User: What is the target, and where does the binder sit on it?

Target sequence: MPRYELALILKAMQRPETAAALKRTIEALMDRGAIVRDLENLGEKALPYRMSAHNQQHNRGGYFLVDFYAPTTTVESVVEHLSRDIDVIRGNIVKHPLTQELKECEGIVPVPPEEKLYSTKKRRK

Starting nanobody sequence: QLQLVESGGGLVQAGGSMRLSCAASRNINMYEMGWHRQAPGKQRELVAKIDIFEIDYADSVKGRFTISRDNTKNTVYLQMNSLKVEDTAVYYCAAEDILGEETYWGQGTQVTVSS

Backbone model:
Amino acid sequence: MPRYELALILKAMQRPETAAALKRTIEALMDRGAIVRDLENLGEKALPYRMSAHNQQHNRGGYFLVDFYAPTTTVESVVEHLSRDIDVIRGNIVKHPLTQELKECEGIVPVPPEEKLYSTKKRRK
Amino acid sequence: QLQLVESGGGLVQAGGSMRLSCAASRNINMYEMGWHRQAPGKQRELVAKIDIFEIDYADSVKGRFTISRDNTKNTVYLQMNSLKVEDTAVYYCAAEDILGEETYWGQGTQVTVSS
Repeated sequence: MPRYELALILKAMQRPETAAALKRTIEALMDRGAIVRDLENLGEKALPYRMSAHNQQHNRGGYFLVDFYAPTTTVESVVEHLSRDIDVIRGNIVKHPLTQELKECEGIVPVPPEEKLYSTKKRRK
Repeated sequence: QLQLVESGGGLVQAGGSMRLSCAASRNINMYEMGWHRQAPGKQRELVAKIDIFEIDYADSVKGRFTISRDNTKNTVYLQMNSLKVEDTAVYYCAAEDILGEETYWGQGTQVTVSS
């Protein structure tokens, strides 16, 4: 089975609600045949921009990473499930990197020309 | 299933320090991990617990004991400082899965604090 990483941003909520939302996500994965390997709480953070989800605007969110194996068909189904969870601001799943640690610190990724001063209309994001 | 093995217990003088370890047979991020203790003739009581959200301590050990974990080694630690005679007990490692359906226990390790 392929290995994936779910990057999950939950609404800023109290711990019981956050725990409940995370449990729903884990259950949804497991119900669809996933084997969850690891779960990491990255903490509550200010969002890089105001995000909309479920007709609400959010300035903060709880960040989590979920490392799992699943059949390829599971991924789309889980993303659909997450899109309907009112407590989920974002849920993105990518294949786990095959990486050797080439150096995310190496600076190979150029800074996008973020024209902080050139225009109020950023090219979108 | 999940197996827990405690180590690090023994005899220590009051005011001293001791570190307990609990090695798990698989990844522990999916579990609420904890230390419990049972003194002779007493009920087992929670000492400390840790999950992906927070750490919690029994009032009797706050400020003296520290729970931590190393996910790369699937190991949970209990650092015990300023030990008192009343801390004498068998200490058990416990794991409760994130869904709350199963609880796993280690075999226990004896901690004896001499006066």

Advisor: The target is mammalian bS6m, a protein of the small subunit of the mitochondrial ribosome. The structures here are computed rather than measured, as is every verdict on whether a swap strengthens, weakens or maintains binding. Numbering runs sequentially along each chain and follows no antibody scheme.

The site combines a helical face of the target, including Arg15, Ala19, Leu22 and Lys23, with strand residues such as Val36, Leu39, Asn41 and Phe64. The nanobody starts with CDR1 against the strand side, CDR3 against the helix and CDR2 spanning both.

User: What does D51Q, in CDR2, do in the first trial?

Advisor: Predicted binding is weaker, so the starting design remains the running best. The binder's Asp51 has no steady contact with the target, yet the Gln51 variant cannot be placed with confidence. The contacts don't explain this, though the short, charged side chain may support the loop's shape.

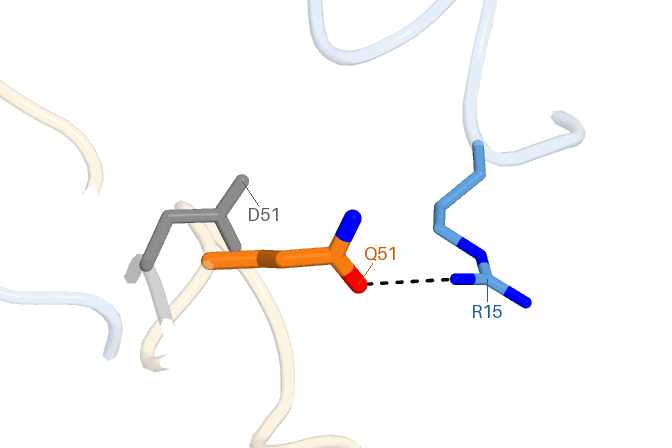
D51Q with target Arg15, showing the old side chain in gray, the new one in orange and target residues in blue. The close-ups each come from a single predicted structure, whose polar contacts are dashed; the description keeps to bonds found in a majority of the models.

User: How about M30Y, in CDR1?

Advisor: This swap also weakens predicted binding and is dropped. The binder's Met30 rests against target Val36 and Leu39, while the tyrosine variant has no reliable pose. A flexible methionine may fit this surface more easily than a rigid ring.

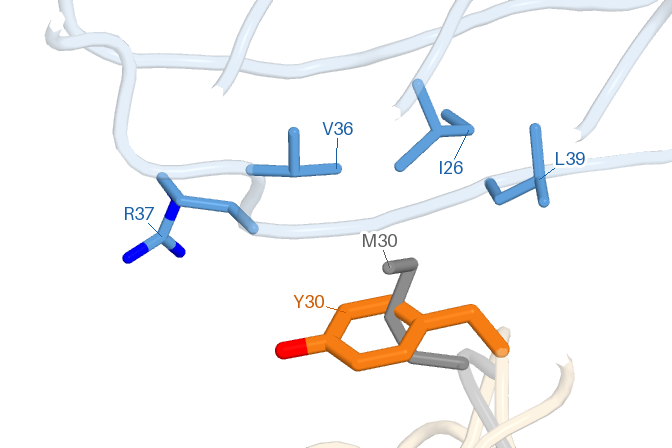
M30Y laid onto the earlier design's pose, with target Ile26, Val36, Arg37 and Leu39.

User: What happens with F53W, in CDR2?

Advisor: Predicted binding is stronger, making this the running best. The binder's Phe53 touches target Arg15, Thr18, Ala19, Leu22 and Phe64, and Trp53 keeps Arg15, Thr18 and Ala19. Its broader ring may cover that part of the helix better, as tryptophan often pairs well with arginine.

CDR1 shifts too. Binder Asn27 gains a hydrogen bond to the backbone of target Val36, binder Asn29 loses its bond to target Asp38, and binder Met30 moves from target Val36 and Leu39 to Leu22 and Lys23. The benefit may therefore extend beyond the ring itself.

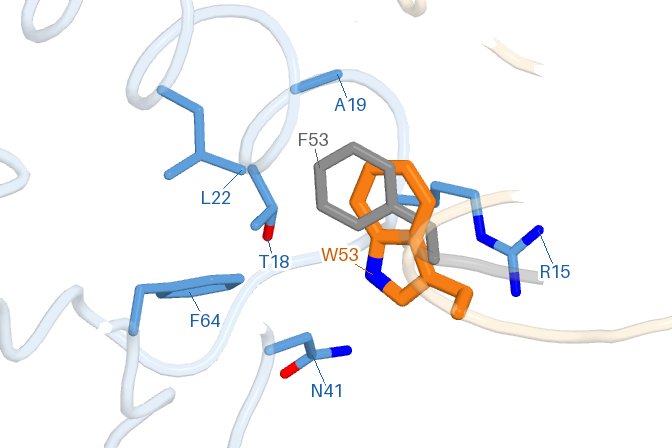
F53W with target Arg15, Thr18, Ala19, Leu22 and Phe64.

User: And I52A, next door?

Advisor: Predicted binding is far weaker, so isoleucine stays. The binder's Ile52 lies against target Leu39 and Asn41, and its backbone forms a hydrogen bond to Asn41. With alanine, no dependable placement emerges. Alanine has the same backbone groups, which suggests that the side chain's bulk helps seat the loop.

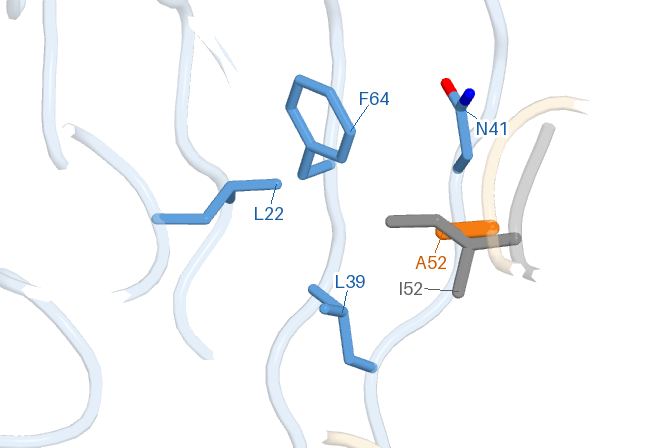
I52A with target Leu22, Leu39, Asn41 and Phe64.

User: What does E101A do in CDR3?

Advisor: It gives weaker predicted binding and is not kept. In the running best, the binder's Glu101 forms a salt bridge with target Lys23. Alanine cannot pair with that charge, a plausible reason for the loss, although the variant's pose is uncertain.

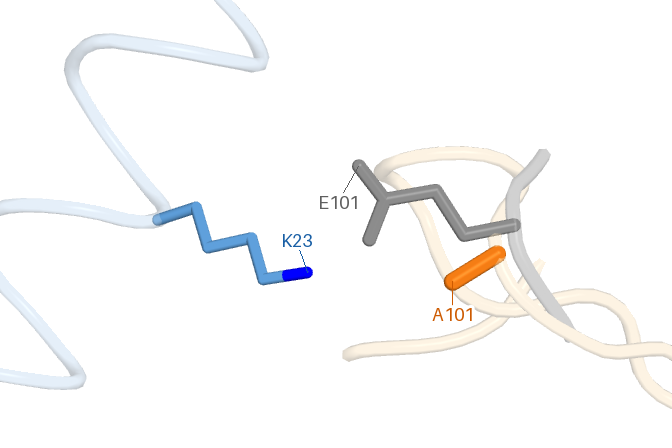
E101A overlaid on the earlier design's pose, with target Lys23.

User: How does N27S, in CDR1, compare?

Advisor: Predicted binding is about the same, and the running best keeps Asn27. That binder residue hydrogen-bonds to the backbone of target Val36, whereas the shorter serine only grazes Val36. The bond seems to add little, perhaps because water can satisfy the same groups.

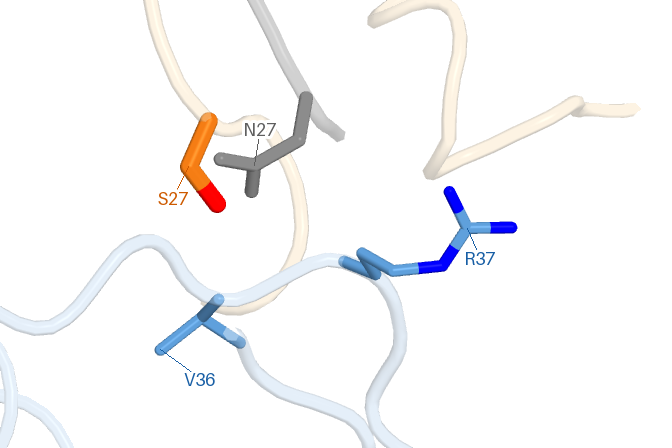
N27S with target Val36 and Arg37.

User: What comes of I52T?

Advisor: Much weaker predicted binding rules this swap out. The binder's Ile52 sits on target Leu39 and Asn41, but the threonine variant cannot be reliably positioned. Threonine branches like isoleucine while being smaller and more polar, so branching alone appears insufficient.

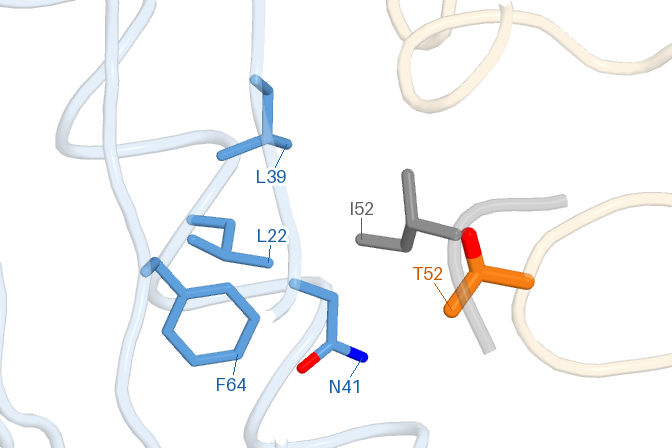
I52T with target Leu22, Leu39, Asn41 and Phe64.

User: And N29M, in CDR1?

Advisor: The swap strengthens predicted binding and joins F53W in the running best. The binder's Asn29 hydrogen-bonds to the backbone of target Arg37 and Leu39 and leans on Asp38 and Leu39. Met29 gives up those bonds, keeps the packing and also reaches target Val36. Covering the strand's nonpolar side chains is probably worth more here than bonding to its backbone.

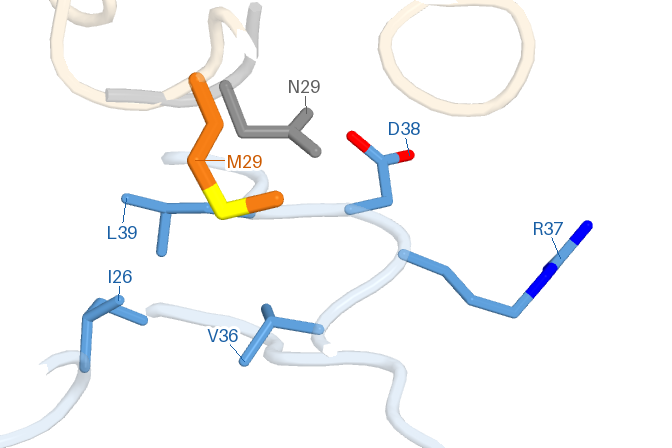
N29M with target Ile26, Val36, Arg37, Asp38 and Leu39.

User: What does M30Y do on this background?

Advisor: Predicted binding is far weaker, and methionine is retained. The binder's Met30 now lies against target Leu22 and Lys23. Tyr30 keeps Lys23 and touches the target's own Met30, but loses Leu22. Tyrosine fares worse on both backgrounds, consistent with a position that prefers a slim, flexible side chain.

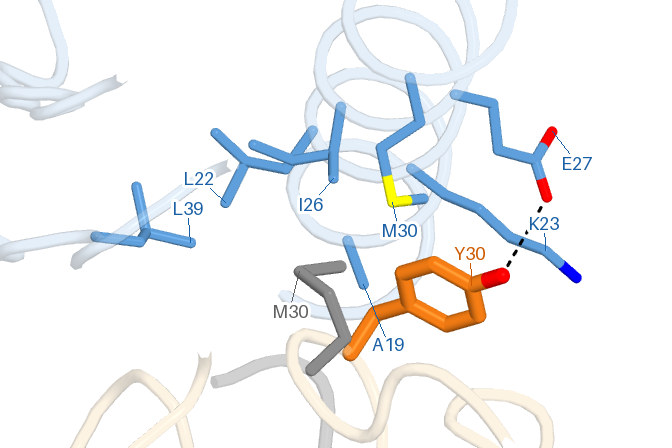
M30Y with target Leu22, Lys23, Ile26 and the target's own Met30.

User: What about M29G?

Advisor: It makes predicted binding much weaker and is discarded. The binder's Met29 covers target Val36, Asp38 and Leu39, while glycine scarcely reaches Leu39. Binder Met30 also loses target Leu22, and framework Thr72 loses target Arg37. New contacts form, from binder Asn27 to the target's Arg37 backbone and from binder Ile52 to target Leu39 and Asn41, but they apparently cannot replace the missing side chain.

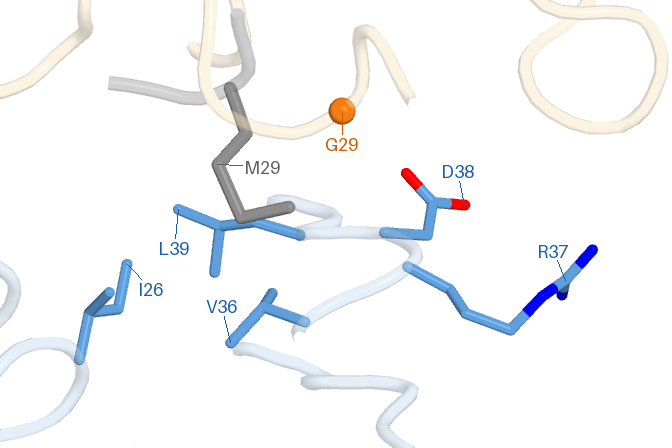
M29G with target Ile26, Val36, Arg37, Asp38 and Leu39.

User: How does the trial of E54Y, in CDR2, turn out?

Advisor: Predicted binding is weaker, so Glu54 stays. This binder glutamate forms a salt bridge with target Arg15. Tyrosine hydrogen-bonds to the same arginine and lies against it, but carries no charge. The charge pairing seems more valuable than the added surface.

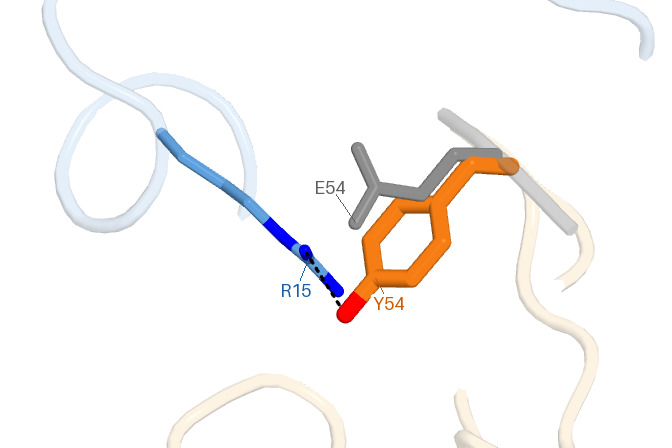
E54Y with target Arg15.

User: And L99W, in CDR3?

Advisor: The result is weaker predicted binding, leaving the running best unchanged. The binder's Leu99 touches target Ala19 and Lys23, whereas Trp99 keeps only Lys23. Leucine may nestle beside the small alanine in a way that a wide ring cannot.

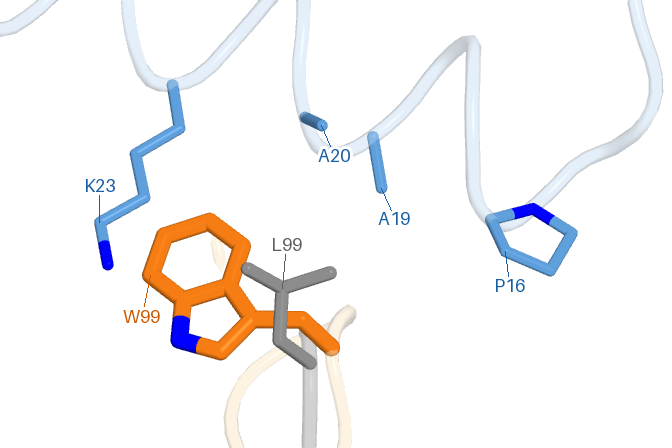
L99W with target Pro16, Ala19, Ala20 and Lys23.

User: What does the neighbouring swap I98L do?

Advisor: Predicted binding is stronger, and I98L is carried forward with N29M+F53W. Both isoleucine and leucine at this binder position touch target Ala19, and binder Met30 now reaches Ala19 too. The two side chains are isomers, so moving the branch may let the loops settle more snugly on the helix, though the contacts offer only a hint.

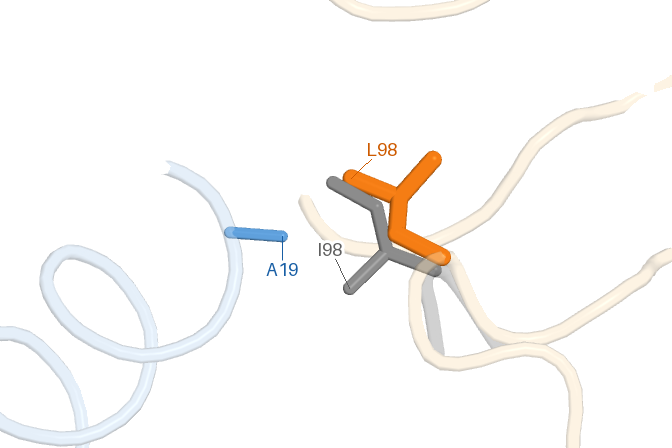
I98L with target Ala19.

User: What is the effect of W53N?

Advisor: Predicted binding becomes far weaker, and tryptophan stays. In the running best, the binder's Trp53 lies against target Arg15 and Thr18. The asparagine variant has no trustworthy pose, and its small amide probably cannot cover the same surface.

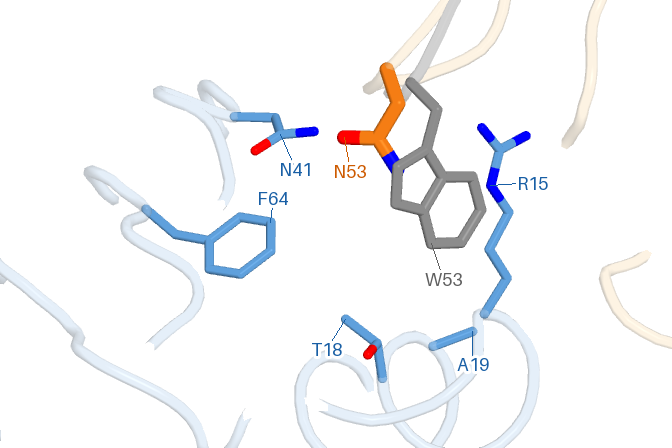
W53N laid onto the earlier design's pose, with target Arg15, Thr18 and Ala19.

User: And W53T?

Advisor: This too gives far weaker predicted binding and is dropped. The tryptophan ring that meets target Arg15 and Thr18 is gone, and the variant's placement is unresolved. With tryptophan ahead of phenylalanine and well ahead of both small polar residues, binder position 53 appears to favor a large aromatic surface.

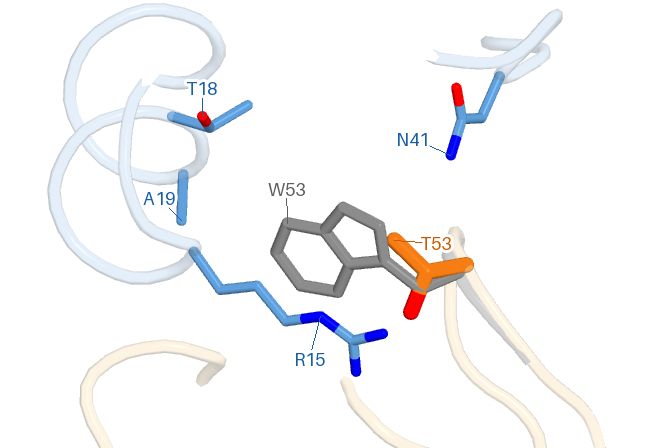
W53T overlaid on the earlier design's pose, with target Arg15, Thr18, Ala19 and Asn41.

User: How does I52T fare on the current running best?

Advisor: Predicted binding is again much weaker, so Ile52 remains. Here the binder's isoleucine shows just its backbone hydrogen bond to target Asn41. Thr52 keeps that bond and touches target Leu39, Asn41 and Phe64. Binder Asp51 gains a salt bridge with target Arg15 and binder Trp53 adds target Ala19 and Leu22, while binder Met30 loses Ala19.

These mostly added contacts don't explain the outcome. One possibility is that a hydroxyl is costly to bury among nonpolar residues.

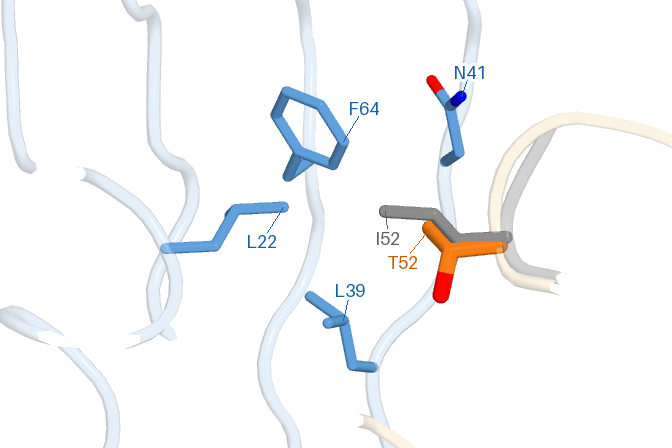
I52T with target Leu22, Leu39, Asn41 and Phe64.

User: And M29G, now that Leu98 is present?

Advisor: As before, predicted binding is far weaker and the swap is rejected. The binder's Met29 spans target Ile26, Val36, Asp38 and Leu39, while glycine just brushes Leu39. Binder Met30 trades target Ala19 for Leu39, binder Asn27 bonds to the target's Arg37 backbone, and binder Glu101 pairs with target Lys23. Losing the nonpolar link between helix and strand likely outweighs these changes, and glycine may also loosen the loop.

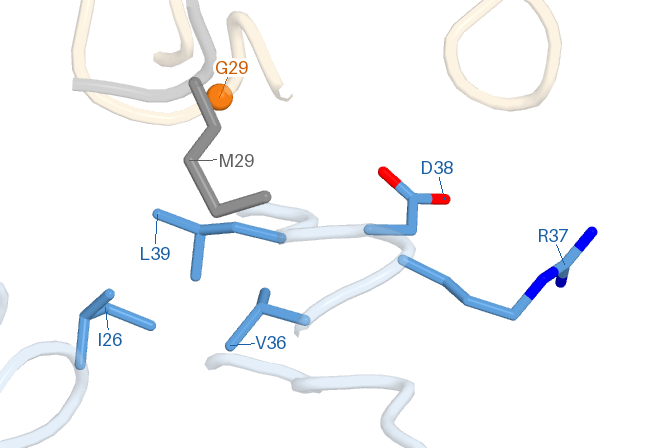
M29G with target Ile26, Val36, Arg37, Asp38 and Leu39.

User: What about I52F?

Advisor: It leaves predicted binding far weaker, and the running best stands. The binder's Phe52 keeps isoleucine's backbone bond to target Asn41 and presses on Leu22, Leu39, Asn41 and Phe64. Binder Trp53 gains target Ala19, and binder Asp97 forms a salt bridge with target Lys23. Again, the contacts don't account for the loss. Since alanine, threonine and phenylalanine all do poorly, the position probably needs isoleucine's particular size and shape as well as its nonpolar character.

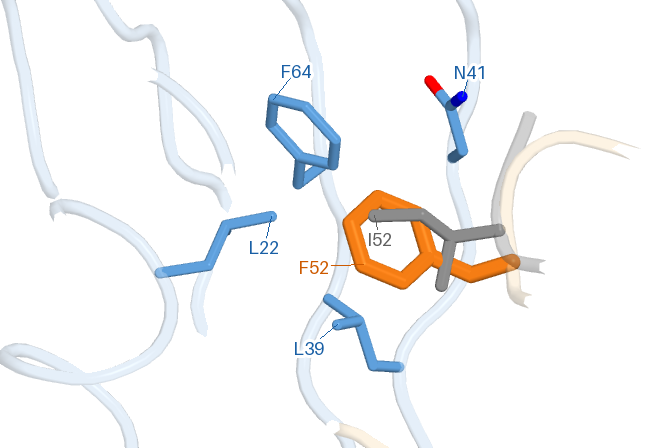
I52F with target Leu22, Leu39, Asn41 and Phe64.

User: Which design is best overall?

Advisor: It is N29M+F53W+I98L, which has a confidently modelled interface and far stronger predicted binding than the start.

Final sequence: QLQLVESGGGLVQAGGSMRLSCAASRNIMMYEMGWHRQAPGKQRELVAKIDIWEIDYADSVKGRFTISRDNTKNTVYLQMNSLKVEDTAVYYCAAEDLLGEETYWGQGTQVTVSS

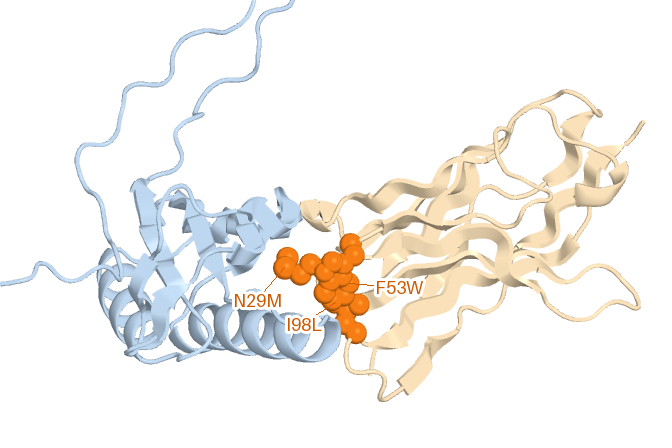
The whole final complex, with the target in pale blue, the binder in pale orange and the side chains of N29M+F53W+I98L as orange spheres.

User: So what does this target want from a binder?

Advisor: The predictions favor well-fitted nonpolar side chains across the helix and strand. In CDR1, that means flexible methionines: binder Met29 over target Ile26, Val36, Asp38 and Leu39, and binder Met30 against target Ala19, Leu22 and Lys23.

In CDR2, they favor Ile52 with its backbone bonded to target Asn41, the large ring of Trp53 on target Arg15 and Thr18, and the negative charge of Glu54 beside that arginine. In CDR3, Leu98 and Leu99 suit the helix around target Ala19, with Leu99 also reaching Ala20. Framework Asn71 and Thr72 meet target Asp38 and Arg37 respectively, though no trial tests them.

In the binder, the predictions argue against glycine at 29, small polar residues at 53, tyrosine at 30, tryptophan at 99, and smaller or bulkier replacements for Ile52. They also disfavor the neutral swaps tried at Asp51, Glu54 and Glu101. Extra contacts alone are a poor guide, because several variants gain them and still have weaker predicted binding.